The target was DNA replication and repair protein RecF from Pseudoalteromonas atlantica.

Target sequence: MKLDSVQIRNLRNLQHVTFKPSHGVNFILGINGSGKSSILEAIHYLGFGRSFRTSKHKNVIQNEQESFTVFCECLEDSTTQRLGLSRSINDTVSVSINGIKGNKVSDLVSLLPVQIFTPQSSDILLGAPKLRRKYIDWCLFHVEHSFLTCSNAYSRLLKHNNALCRKQQVGYANPQRVYWTDLLAQYGSELTEFRNAMMTRLIPLITSNLAQFLPEFCVEISYYRGWEKGLELNEALTKSADRDYKNGYISVGPHKADVRFKISGKPAQEVLSRGQLRMLVAALQLATTQCLMSYTQKTCIFLLDDVGAELDAAKREVFIDRLLESNTQLFVTAIEEHQLEFIDKYQNKKMFHVEHGQVREES

Starting nanobody sequence: EVQLVESGGGLVQPGRSLTLSCAASGFNFLEYDYTWYRQAPGKQRELVAFIYGDSTFYADSVKGRFTISRDNAKNSIYLQMNSLRPEDTALYYCAAETFYYETGELSTDYWGQGTQVTVSS

Computed backbone of the complex, before any changes:
């Protein structure tokens, strides 16, 4: 779905903002503190149910206000949809879909695939393996209908099996331990099959994008499933059982999975500069956008925060061009207009100026 | 005020049936997934069943005898317990839980006080 209109109320310095974005690319200019990132935060909230800037919802609510609201109208196959999210100081969330309230946040976020590229996006490569699992799982959530159910079941079984390990550590043996471990293996194997299939789809796309963004490097991409090759997961769990009971947690399975990036046998993060790591992340996020379009025909809404600080001018243009080719609706923030000198070539575009929480479309 | 209130427990003979209810109030019922737990005297709390979307899971000891269900219009969760056995005697708890697919985190946000089920001749 593409946004036709956006309404923001009481979100940080945005008291009442309404604007009608282009279905193509939207450039949002303003100095730091003007409210440009708060506009992206509002759209991000529709796609994730939370802020990319803070975990504390009270920090998103405008001073002296009880709640914020984000509302949009979206076009899907000639049908207009009306989506809204409100969050209050007491942490009450209200989701409206076509005038109907009482929806889950997951119902809203499944309708609006949103990705964001920020100064912190290199954490996908520099951070813990869970950030790379999060990358795969975002794509699975939007592409694979059964993923959420499987992932939820696995996490519940993992929590229970970890608790059994801790009880065994202090001498308590549960007679149903094998049953719970076998269920963990069943759902862990299914989750791994989802991730293997997704990596098979993503690797060719990432590799093609890297030929354009980092042509001087051959990046080897592999998926570590979280346990030793040649074993079924139930066999791996059995093999690690004594160590897991001693240590008080399950040490093998898809919760230990990782995506590995190597250049000439070395981790890519040890070889690439910070600028080159950002190009690898751009290649990764372009690949998930391409995969989403290819398998679901869904439009991704893509947020580029502070593009002038993160990418050089030539790479900015290439990245935006590739995203637009994937039927993406773009929202790009920048401080200065000269950081966007390439924009005249885009026909389907709008420019917005943000100042003191007010939004003006350039005439 | 947040509440999860279990009801429907009682004393029954082996082989009989009970239906437990869990009524939610004071929070967005639809935001959570729900789990039944039980705790027998002198034993640790154990998972009985959970419901997530259209998917249900059961402990081996109750599979085929118990059915978990959810009524979103009544903000209620049910546990239909058939062919009850003396070993099903326990305090039964309802819990509201949140799953975060992005992090893989699962948290238990609210607990009920429990309803006693006693199965004896």
């Amino acid at each position: 779905m593409k946004l036709d209109s956006v309404q923001i109320r009481n979100l940080r310095n945005l008291q009442h903002v309404t604007f009608k974005p282009s279905h193509g690319v939207n450039f949002i200019l303003g100095i730091n503190g003007s409210g440009k990132s708060s506009i992206l935060e509002a759209i991000h909230y529709l796609g994730f149910g939370r802020s990319f800037r803070t975990s504390k919802h009270k920090n998103v609510i405008q001073n002296e206000q009880e709640s914020f609201t984000v509302f949009c109208e979206c076009l899907e196959d000639s049908t207009t949809q009306r989506l809204g999210l409100s969050r209050s100081i007491n942490d009450t969330v209200s989701v409206s879909i076509n005038g109907i309230k009482g929806n889950k946040v997951s119902d809203l976020v499944s309708l609006l695939p949103v990705q964001i590229f920020t100064p912190q996006s290199s954490d996908i490569l520099l951070g813990a393996p869970k950030l790379r699992r999060k990358y795969i799982d975002w794509c699975l959530f939007h592409v694979e209908h059964s993923f959420l159910t499987c992932s939820n079941a696995y996490s519940r079984l993992l929590k229970h099996n970890n608790a059994l390990c801790r009880k065994q550590q202090v001498g308590y043996a549960n007679p149903q331990r094998v049953y719970w471990t076998d269920l963990l293996a069943q759902y862990g194997s299914e989750l791994t099959e989802f991730r293997n299939a997704m990596m098979t789809r993503l690797i060719p796309l990432i590799t093609s994008n890297l030929a354009q963004f980092l042509p001087e490097f051959c990046v080897e991409i592999s998926y570590y499933r979280g346990w030793e090759k040649g074993l079924e997961l139930n066999e791996a769990l059995t093999k690690s059982a004594d160590r897991d009971y001693k240590n008080g947690y399950i040490s093998v399975g898809p919760h230990k999975a990782d995506v590995r990036f190597k250049i000439s046998g070395k981790p890519a993060q040890e070889v690439l500069s910070r600028g080159q790591l950002r190009m690898l992340v751009a290649a990764l996020q372009l690949a998930t956008t391409q995969c989403l379009m290819s398998y679901t025909q869904k439009t991704c809404i893509f947020l580029l925060d502070d593009v002038g600080a993160e990418l050089d001018a030539a790479k900015r243009e290439v990245f935006i061009d590739r995203l637009l080719e994937s039927n993406t609706q773009l929202f790009v923030t920048a401080i200065e207009e000269h950081q966007l000198e390439f924009i005249d070539k885009y026909q389907n575009k709008k420019m917005f100026h943000v100042e003191h929480g007010q939004v003006r479309e350039e005439s | 005020e947040v509440q999860l209130v279990e009801s429907g427990g009682g004393l029954v003979q082996p082989g009989r049936s009970l239906t437990l209810s869990c009524a939610a109030s004071g929070f967005n019922f639809l935001e959570y997934d729900y789990t039944w737990y039980r705790q027998a005297p002198g034993k640790q709390r154990e998972l009985v069943a959970f419901i997530y979307g259209d998917s249900t899971f059961y402990a081996d000891s109750v599979k085929g005898r118990f059915t978990i269900s959810r009524d979103n219009a009544k903000n209620s969760i049910y546990l239909q317990m058939n062919s009850l056995r003396p070993e099903d005697t326990a305090l039964y708890y309802c819990a509201a839980e949140t799953f975060y697919y992005e992090t893989g985190e699962l948290s238990t946000d609210y607990w009920g006080q429990g309803t006693q089920v006693t199965v004896s001749s």

All structures and mutational effects were predicted by computation, and none was measured experimentally.

The first mutant carried F57Y in CDR2 of the nanobody (numbered sequentially along the chain), where F57 lay against the target's helical residues A153 and Y187. The modelled interface deteriorated. Tyrosine kept the same neighbours, but elsewhere binder T35 lost its hydrogen bond to target R156. Accommodating the added hydroxyl may have shifted the binder.

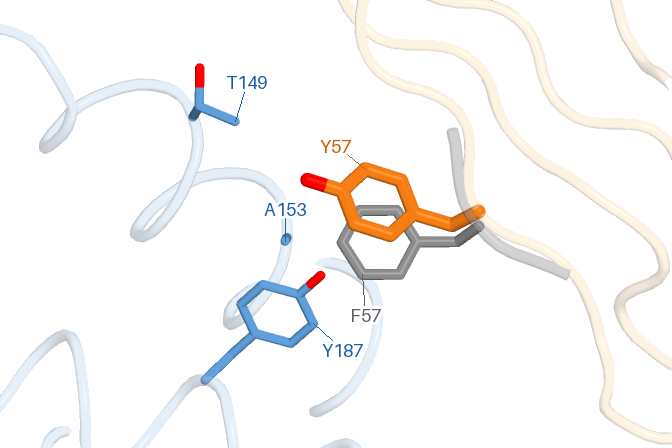
F57Y beside target T149, A153 and Y187, with the old side chain in gray, the new one in orange and target residues in blue. Each close-up shows one of several predicted models, with close polar atoms joined by dashes; the text counts only contacts that most of the models share.

E97D shortened a CDR3 side chain that formed a salt bridge with target R156. The mutation was predicted to be harmless, but offered no advantage and was not kept. Aspartate preserved the salt bridge, suggesting that charge mattered more here than reach.

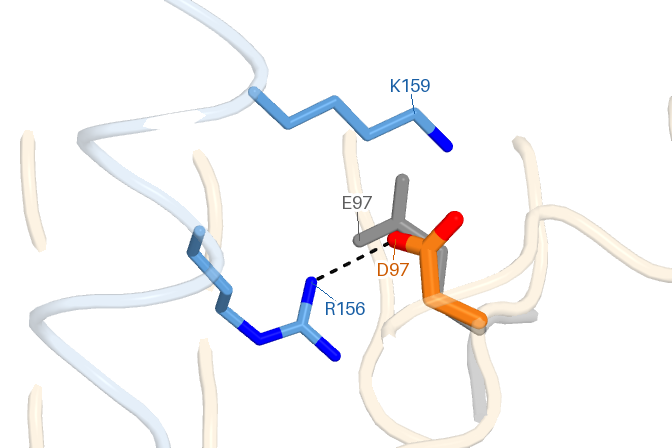
E97D with target R156 and K159.

F57R replaced the ring resting on target A153 and Y187 with a long, positively charged side chain. Expected affinity was about the same, and the parent sequence stayed as it was. Arginine gave up A153 but touched Y187 and hydrogen-bonded to it, perhaps an even trade.

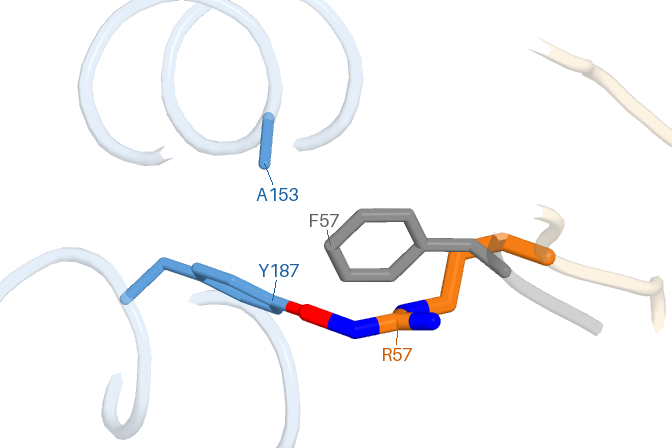
F57R with target A153 and Y187.

F57E put a negative charge in place of the same ring, next to target A153 and Y187. The modelled interface improved greatly, and this mutant became the parent sequence. Glutamate lay against target L183 and Y187, and both it and binder Y52 formed hydrogen bonds to Y187. Farther away, binder E31 engaged target K104 and the backbone of V105. Since arginine had also bonded to Y187, the benefit probably came from the wider arrangement that glutamate allowed.

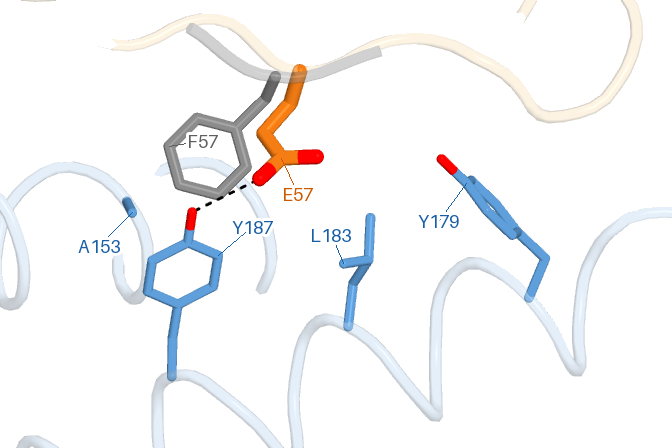
F57E with target A153, Y179, L183 and Y187.

Y58L altered the adjacent CDR2 residue, whose backbone formed a hydrogen bond with target Y179. It was predicted to be neutral and was not carried forward. Leucine made the same bond, as was reasonable for a contact that did not involve the side chain.

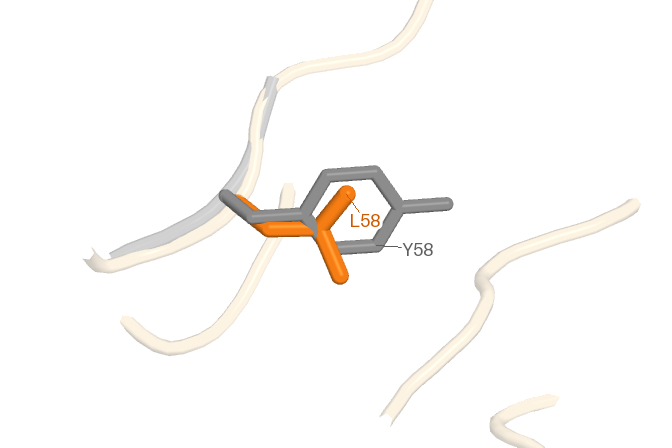
Y58L, with no target residue close enough to be drawn.

In CDR1, L30D exchanged a leucine resting on target loop residue G102 for a short acidic residue. A slight reduction in affinity was expected, so leucine stayed. Aspartate only grazed target G102 and K104, apparently giving up nonpolar contact without gaining a salt bridge to the lysine.

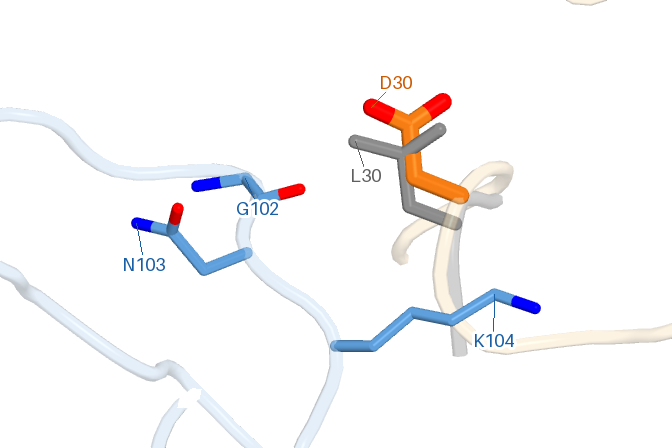
L30D with target G102, N103 and K104.

F50D removed a CDR2 ring that leaned on the target's helical residues R156 and L157. The mutation was predicted to be very harmful. The nanobody could no longer be placed reliably on the target, so no new contacts could be assigned. A small carboxylate probably could not replace the ring's broad nonpolar surface, even near an arginine.

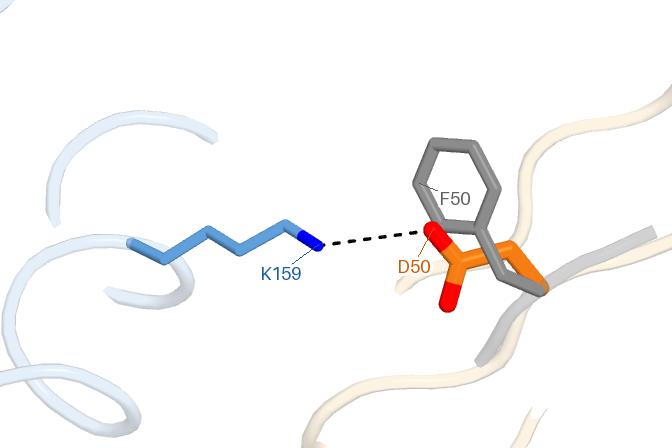
F50D with target K159, the parent binder superimposed on the mutant's pose.

N28T changed a CDR1 asparagine that had only glancing contact with target V93, G102 and N103. This was expected to enhance affinity, and the mutation joined F57E in the parent sequence. Threonine settled against V93, in a target strand, and hydrogen-bonded to its backbone, while binder L30 gained contact with target N103 and K104. Having both a hydroxyl and a methyl group likely suited a site offering polar backbone beside a nonpolar side chain.

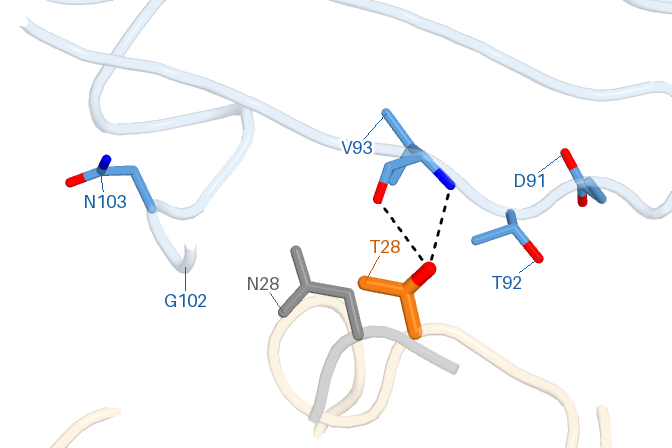
N28T with target D91, T92, V93, G102 and N103.

F99Y added a hydroxyl to the CDR3 ring lying along target L148, S151, N152 and S155. The modelled interface deteriorated sharply, and no dependable binding geometry emerged. The phenylalanine may have fitted this helical surface too closely to leave room for an extra polar group.

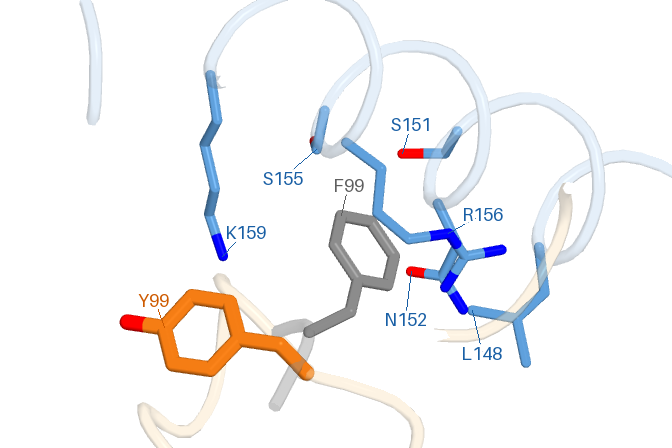
F99Y with target L148, S151, N152, S155, R156 and K159.

Y101F removed the hydroxyl from a CDR3 tyrosine that touched target F141 and F147. Predicted affinity hardly changed, and the parent sequence was retained. Phenylalanine kept target F141 and met V109 in place of F147, which suggested that the hydroxyl contributed little in these hydrophobic surroundings.

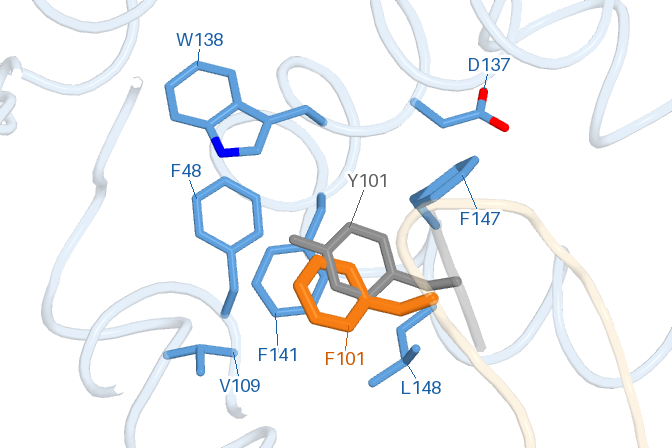
Y101F among target residues including V109, W138, F141 and F147.

T35Y introduced a large aromatic residue in CDR1, where threonine just brushed target R156. It was predicted to be strongly harmful. The complex was too uncertain for its contacts to explain the result, although tyrosine could plausibly have crowded the binder residues gathered around that arginine.

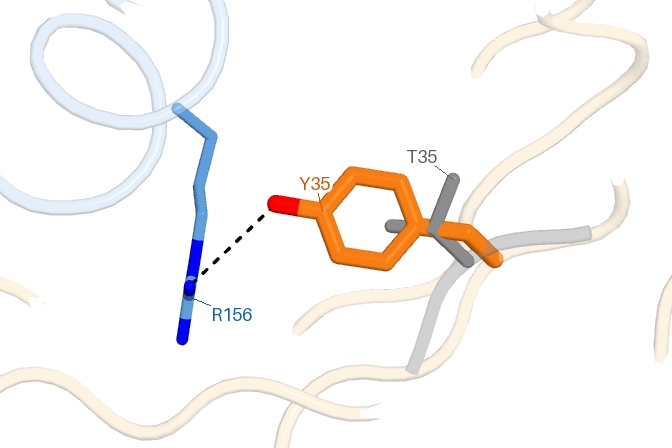
T35Y with target R156.

F99M substituted a flexible side chain for the ring that spanned target L148, S151, N152 and S155. Affinity was expected to fall steeply, and F99 was kept. Methionine reached only S151 and N152, and binder Y52 lost its contact with target R156 and its hydrogen bond to Y187. Together with F99Y, this implied that the site needed the flat shape of phenylalanine as well as its nonpolar character.

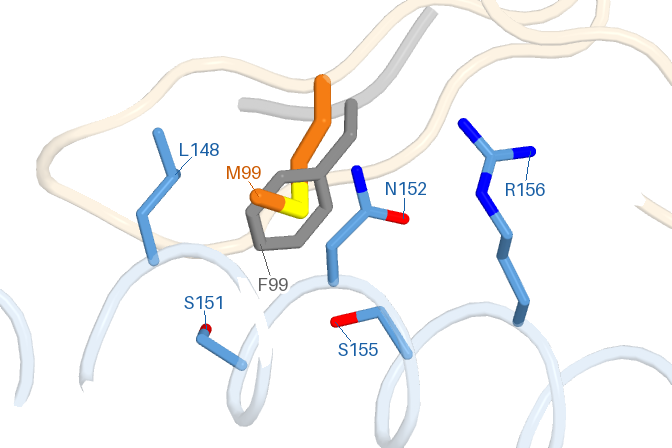
F99M with target L148, S151, N152, S155 and R156.

Y101W enlarged the aromatic residue that sat against target F141 and F147. The modelled interface improved, and the mutation entered the parent sequence. Tryptophan contacted target F48, V109, W138, F141 and L148, while the neighbouring binder residue E102 gained contact with F48 and a salt bridge to target K134. The larger ring system probably filled this hydrophobic pocket more completely than tyrosine or phenylalanine had.

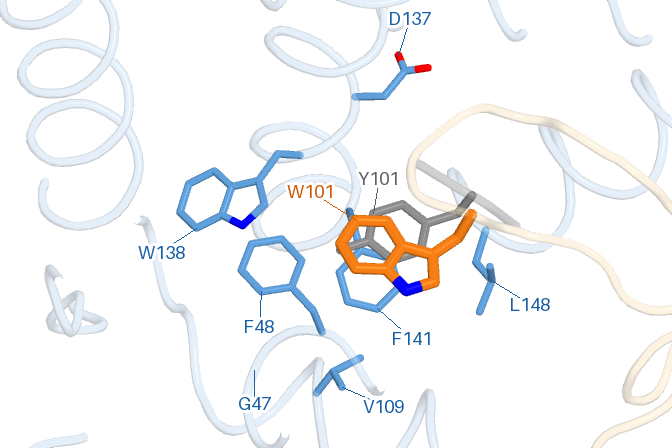
Y101W among target residues including F48, V109, W138, F141 and L148.

F50L placed a smaller, aliphatic residue where phenylalanine met target R156 and L157. A large loss of affinity was predicted, and the mutation was dropped. As with aspartate, the nanobody's position on the target became uncertain. Hydrophobicity alone therefore seemed insufficient, and the size or flat face of the ring was likely important.

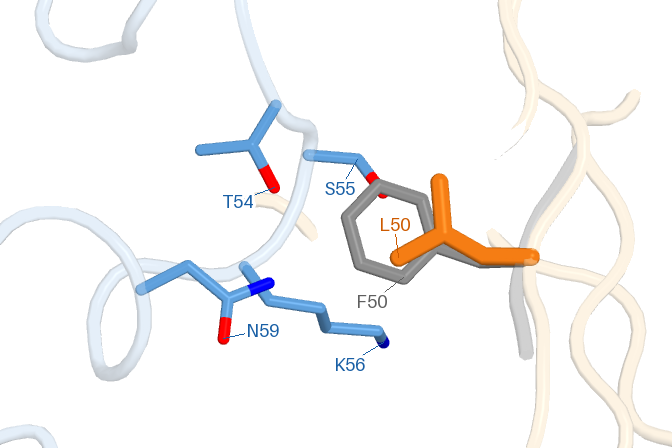
F50L with target T54, S55, K56 and N59, the parent binder superimposed on the mutant's pose.

The best design in the series was N28T/F57E/Y101W, whose interface was modelled with confidence and ranked far above that of the starting nanobody.

Final sequence: EVQLVESGGGLVQPGRSLTLSCAASGFTFLEYDYTWYRQAPGKQRELVAFIYGDSTEYADSVKGRFTISRDNAKNSIYLQMNSLRPEDTALYYCAAETFYWETGELSTDYWGQGTQVTVSS

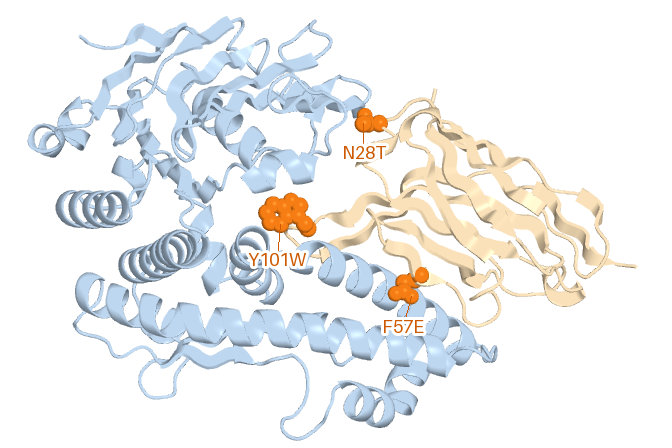
The whole final complex, with the target in pale blue, the binder in pale orange and the side chains changed by N28T/F57E/Y101W as orange spheres.

Overall, the predictions favored a binder that covered the RecF helix spanning L148 to L157 with the aromatic residues F50, Y52 and F99, and met target R156 with acidic residues at 33 and 97. Either glutamate or aspartate served at 97. They also favored tryptophan at binder position 101 for the hydrophobic pocket around target F141, glutamate at 57 beside target Y187, and threonine at 28 against target V93. Leucine was slightly preferred to aspartate at 30, whereas position 58, which made its contact through the backbone, tolerated leucine. The changes to avoid in the binder, according to the predictions, were chiefly loss of the ring at 50 or 99, an added hydroxyl at 99 and a bulky tyrosine at 35, followed by tyrosine at 57.